The target is a bacterial thymidylate kinase, with this sequence: MIRFISFEGGDGSGKTTQLKLLESHLASQGEAYRSTREPGGTSLGRMLRKVLLEVGKKEISSPTELFLYLADRAQHVREIIGPALERGMLVLCDRFSDSTLAYQGYGRGIDLDLLRRLNQLASRGINPDLTFLLDCPVEVGLARIREQLKSIGPTDKSAKNEGRTGQDRFEQEEMEFHERVRRGFLELAHLEPGRFCVLDASRPVRQVHDQIKELVDRRLRER

We start from an 84-residue minibinder: MFRITPTQMHLLFDNDGDPEAMELFLEALARNFFSGDISADAFAGLSPEEQERARELLRKVKDGEISPEERDELMRLVFKAQSR

Let's look at the site. The binder's first helix and the loop after it lie against a charged region of the target that includes Asp11, Lys15, Arg37, Arg49 and Arg95. Its second helix runs along target Leu53, Glu54 and Val55, while its fourth approaches a hydrophobic patch around target Leu149 and Ile152.

All the structures and binding outcomes here come from computation, and none has been measured. Each round makes substitutions in the best design so far, which we call the template.

## Round 1: Asp14 and Lys80

We begin with glutamate in place of Asp14 and glutamine in place of Lys80. Asp14, in the binder's loop, forms salt bridges with target Lys15 and Arg95, despite the nearby negative charges of Asp11 and Asp94. Lys80, on helix 4, has no lasting contact.

Predicted binding is weaker, so we keep the starting design. Glu14 trades the original salt bridges for one with target Arg49, and its backbone hydrogen-bonds to Thr16. The longer acid may fit less well, though Gln80 could contribute even without touching the target.

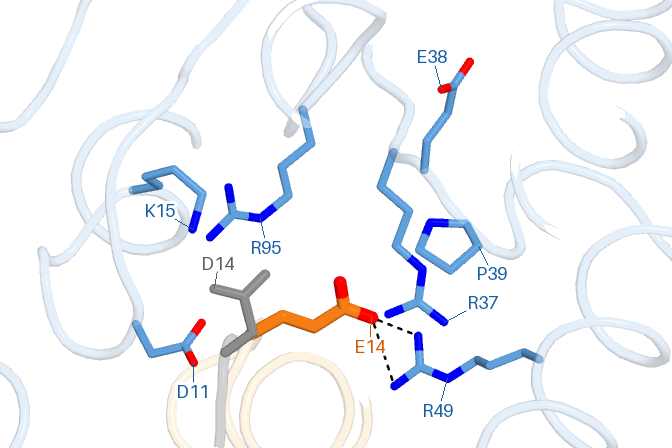
Glutamate in place of Asp14 near target Lys15, Arg49 and Arg95, with the old side chain gray, the new one orange and target residues blue. Throughout, dashed lines are the polar contacts of just the one model drawn; a bond that most other predictions lack is treated as absent in the text.

## Round 2: Leu12 and Ala28

Next come methionine in place of Leu12 and serine in place of Ala28. Leu12, on helix 1, only grazes target Leu53. Ala28, on helix 2, rests against target Glu54 and Val55.

This design comes out far ahead in the prediction and becomes the template. Met12 is as peripheral as the leucine. Ser28 keeps the close fit and adds hydrogen bonds to Glu54 and the Val55 backbone. A small hydroxyl meeting polar partners is the likelier explanation, but neither substitution is tested alone.

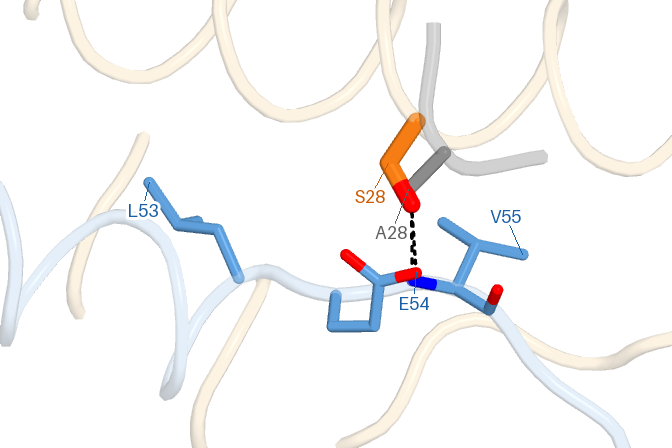
Serine in place of Ala28, beside target Leu53, Glu54 and Val55.

## Round 3: Arg3 and Gln8

Now we put glutamine in place of Arg3 and glutamate in place of Gln8. Arg3, near the binder's N-terminus, has no regular partner. Gln8, on helix 1, leans on target Leu53 and hydrogen-bonds to the backbone of Leu53 and Glu54.

The pair scores below the template and is dropped. Gln3 stays unengaged, while Glu8 still touches Leu53 but loses the hydrogen bonds. An amide can donate to backbone carbonyls and a carboxylate cannot, which may explain the decline.

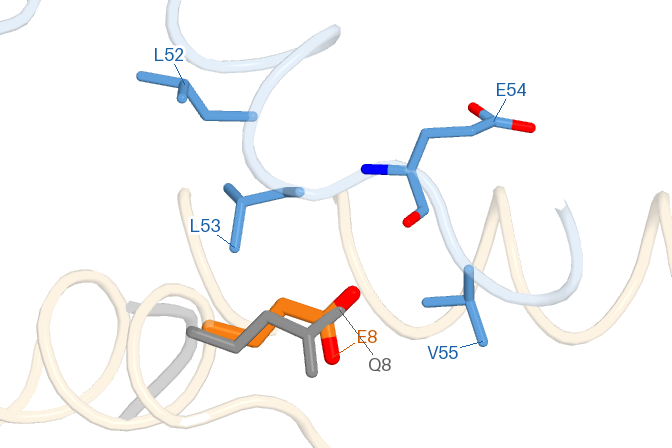
Glutamate in place of Gln8, with target Leu53 and Glu54.

## Round 4: Phe13

Here we have aspartate in place of Phe13, whose ring extends from helix 1 to target Ile145 and Leu149.

Predicted binding is reduced, and phenylalanine stays. Asp13 still touches Ile145 and forms a salt bridge with target Arg146, but it loses Leu149 and sits against the negative Asp11. The new ion pair probably cannot repay that repulsion and the lost hydrophobic surface.

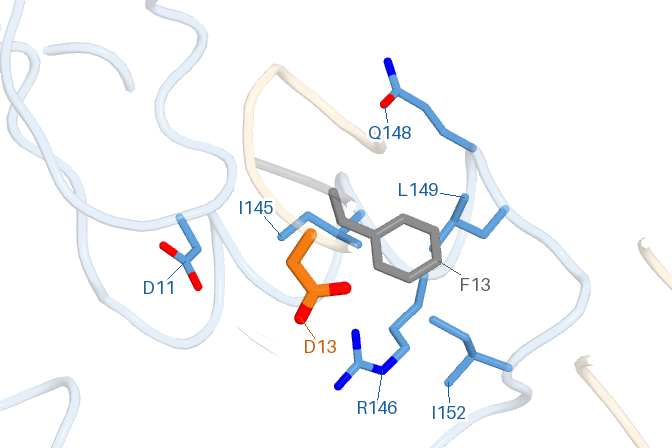
Aspartate in place of Phe13, among target Asp11, Ile145, Arg146 and Leu149.

## Round 5: Asn15

Back in the loop, we try serine in place of Asn15, which hydrogen-bonds to target Thr16.

Predicted binding is essentially unchanged, so the template stands. Ser15 touches Thr16 without the hydrogen bond, suggesting that this bond adds little.

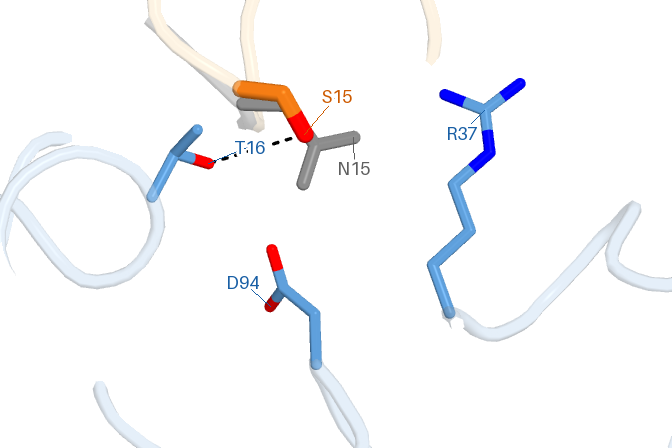
Serine in place of Asn15, next to target Thr16.

## Round 6: Gln8 and Arg76

Glutamate in place of Gln8 returns, now with asparagine in place of Arg76. Gln8 bonds to the backbone of target Leu53 and Glu54, while the template's Arg76, on helix 4, only brushes target Leu149 and Ser151.

This variant is expected to be a much weaker binder and is set aside. Glu8 again loses the backbone bonds, and Asn76 just skims Leu149. Suspicion falls on the recurring glutamate, although the contacts don't explain why the drop is larger this time.

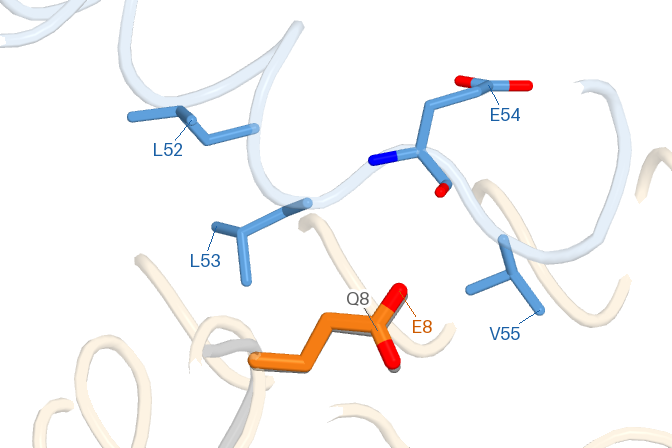
Glutamate in place of Gln8, alongside target Leu52 through Val55.

## Round 7: Asp18

Consider glutamate in place of Asp18, a loop residue that forms salt bridges with target Arg37 and Arg49.

The design scores about level with the template, and we keep aspartate. Glu18 holds on to Arg37 and exchanges Arg49 for target Lys20. With several positive partners in reach, either length of acid seems to serve.

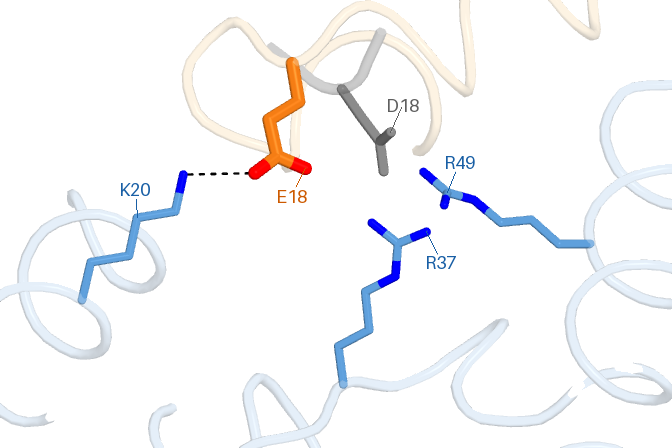
Glutamate in place of Asp18, with target Lys20, Arg37 and Arg49.

## Round 8: Arg3 and Asp14

This round combines aspartate in place of Arg3 with glutamate in place of Asp14. The arginine has no stable contact, and Asp14 pairs with target Lys15 and Arg95.

The combination comes out behind in the prediction and is discarded. Asp3 finds no partner, and this time Glu14 keeps both salt bridges, so broken ion pairs cannot account for both Glu14 results. The extra length may be awkward, or the charge reversal at position 3 may matter; the contacts don't settle it.

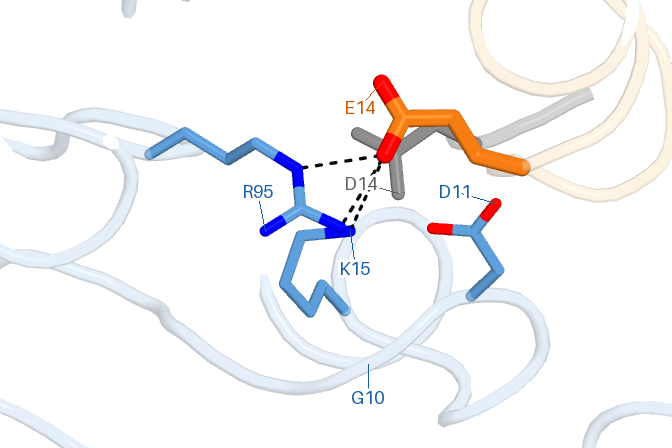
Glutamate in place of Asp14, near target Asp11, Lys15 and Arg95.

## Round 9: Gln8 and Met12

On helix 1, we put leucine in place of Gln8 and tyrosine in place of Met12. Gln8 hydrogen-bonds to the target backbone at Leu53 and Glu54, and Met12 sits at the fringe of Leu53.

Predicted binding is far weaker, and neither is kept. The binder cannot be placed reliably, so we have no new contacts to read. Leucine cannot make glutamine's hydrogen bonds and tyrosine adds bulk, and either could be responsible.

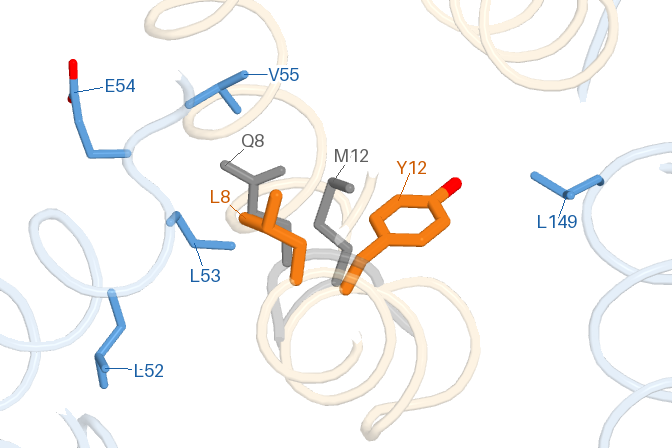
Leucine in place of Gln8 and tyrosine in place of Met12, with target Leu53, Glu54 and Leu149.

## Round 10: Phe79

Over on helix 4, take methionine in place of Phe79, which lies against target Leu149 and Ile152.

Predicted binding holds steady, as does the template. Met79 touches only Leu149, while binder Asp72 picks up Ile152. This patch apparently accepts a flexible hydrophobic chain about as readily as a ring.

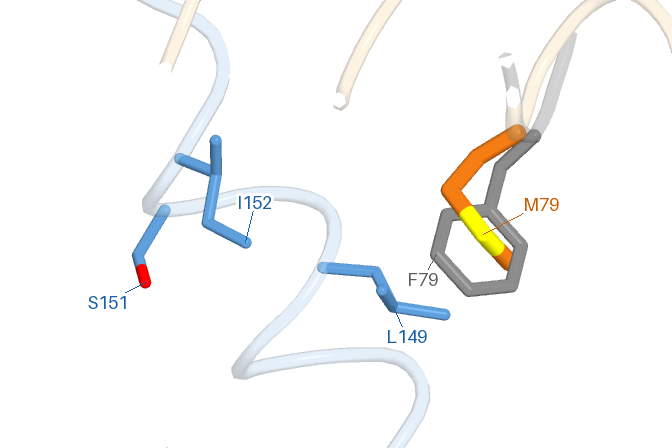
Methionine in place of Phe79, beside target Leu149 and Ile152.

## Round 11: Arg76

Nearby, we try leucine in place of Arg76, which makes only glancing contact with target Leu149 and Ser151.

The two designs come out about even in the prediction, so arginine remains. Leu76 settles against target Ile152. That is a sensible hydrophobic pairing, but perhaps too peripheral to matter.

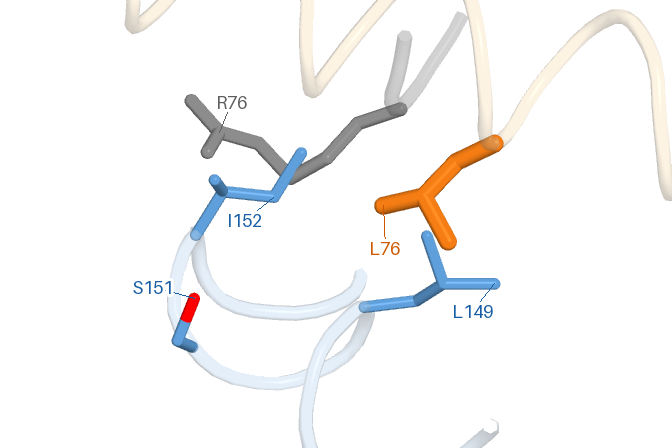
Leucine in place of Arg76, with target Leu149, Ser151 and Ile152.

## Round 12: Thr7

Now for tyrosine in place of Thr7. This helix 1 threonine nestles against target Leu52 and hydrogen-bonds to Glu65 and Arg108.

The variant scores far below the template and goes no further. Tyr7 lies against target Glu65 and Tyr69, with the hydrogen bonds and the Leu52 contact gone. Both residues carry a hydroxyl, but tyrosine's probably sits too far out to reach the same partners.

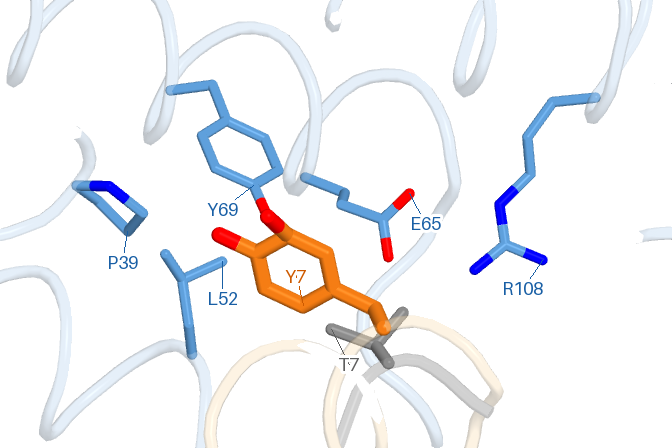
Tyrosine in place of Thr7, among target Leu52, Glu65, Tyr69 and Arg108.

## Round 13: Ile4

We turn to valine in place of Ile4, an N-terminal loop residue with no persistent target contact.

Predicted binding is about the same, and isoleucine is retained. Valine also stays clear of the target, as we might expect of a similar, smaller side chain.

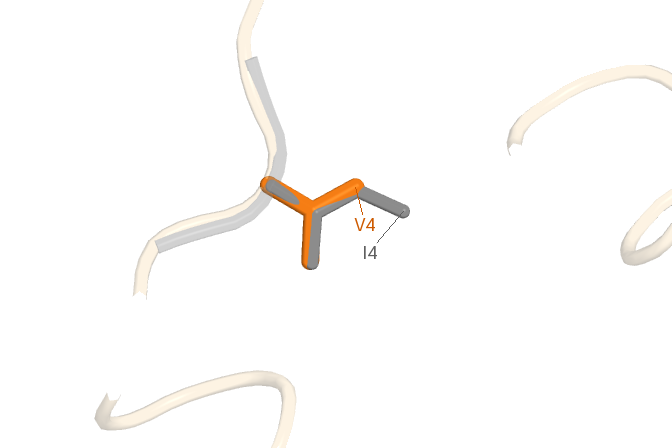
Valine in place of Ile4, with no target residue close enough to draw.

## Round 14: Arg84

At the binder's C-terminus, we put tryptophan in place of Arg84, which has no settled partner on the target.

There is no real change in predicted binding, so the template carries on. Trp84 does reach target Arg146, but a contact from a presumably mobile chain end may be worth little.

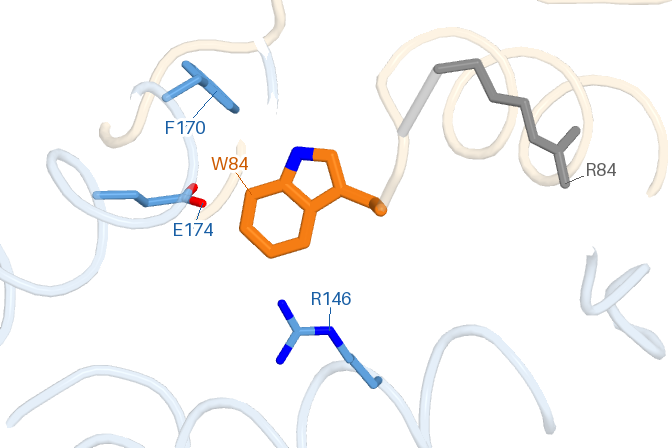
Tryptophan in place of Arg84 near target Arg146, with the old binder overlaid on the new pose.

## Round 15: Asn32

On helix 2, we have lysine in place of Asn32, which hydrogen-bonds to target Glu54 and the backbone of Val55.

Predicted binding is stronger, and this becomes the template. Lys32 keeps the backbone bond, lies along Glu54 and forms a salt bridge with it. The gain plausibly comes from adding a complementary charge while preserving the hold on Val55.

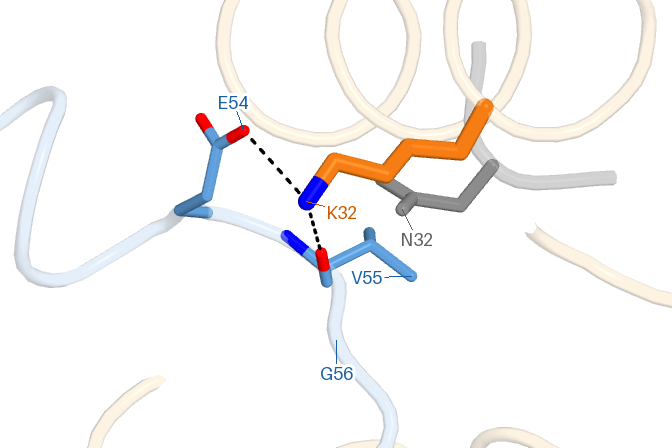
Lysine in place of Asn32, beside target Glu54, Val55 and Gly56.

## Round 16: Glu23

On the same helix, we put glutamine in place of Glu23, which does not engage the target.

The design scores on a par with the template, and glutamate stays. Gln23 makes no contact either, so the charge here seems unimportant.

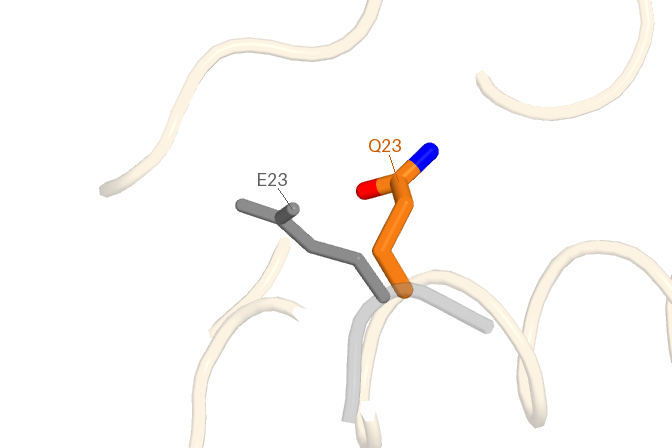
Glutamine in place of Glu23, with no target residue within drawing range.

## The design and what the target wants

The best design overall comes from round 15. It carries Met12, Ser28 and Lys32, and is expected to be a much stronger binder than the start.

Here is its sequence: MFRITPTQMHLMFDNDGDPEAMELFLESLARKFFSGDISADAFAGLSPEEQERARELLRKVKDGEISPEERDELMRLVFKAQSR

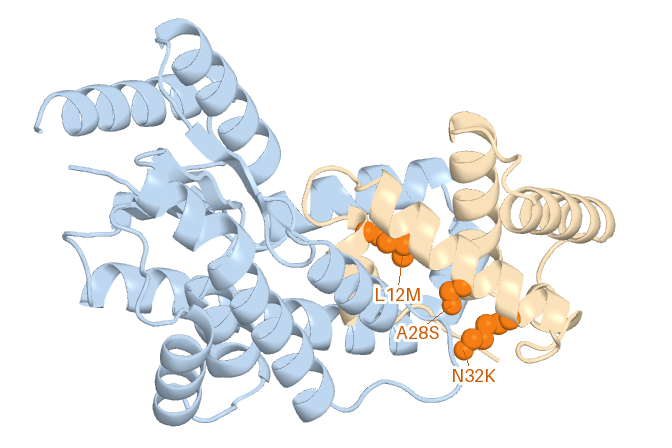
The final complex, with the target pale blue, the binder pale orange and the side chains that differ from the start as orange spheres.

So what do the predictions favor? First, a close fit to the target's Leu53 to Val55 stretch. Binder Leu11, Leu24 and Phe25 supply hydrophobic surface there, and Gln8 supplies an amide for the backbone. A small hydroxyl at position 28, introduced together with Met12, and a positive side chain at 32 suit Glu54 and the Val55 backbone.

Second, they favor a compact hydrogen-bonding residue at binder position 7, facing target Glu65, and acids in the loop facing the target's lysines and arginines. Aspartate is the safer choice at 14, while either acid serves at 18. Phenylalanine is preferred to aspartate at 13, although its contacts are not persistent in the final model, and phenylalanine or methionine can cover target Leu149 from position 79.

The predictions argue against a bulky ring at 7, an acid at 13 and replacing Gln8, though that last change is only ever seen alongside others. Extra contacts at the margins, from positions 76 and 84, bring no predicted gain.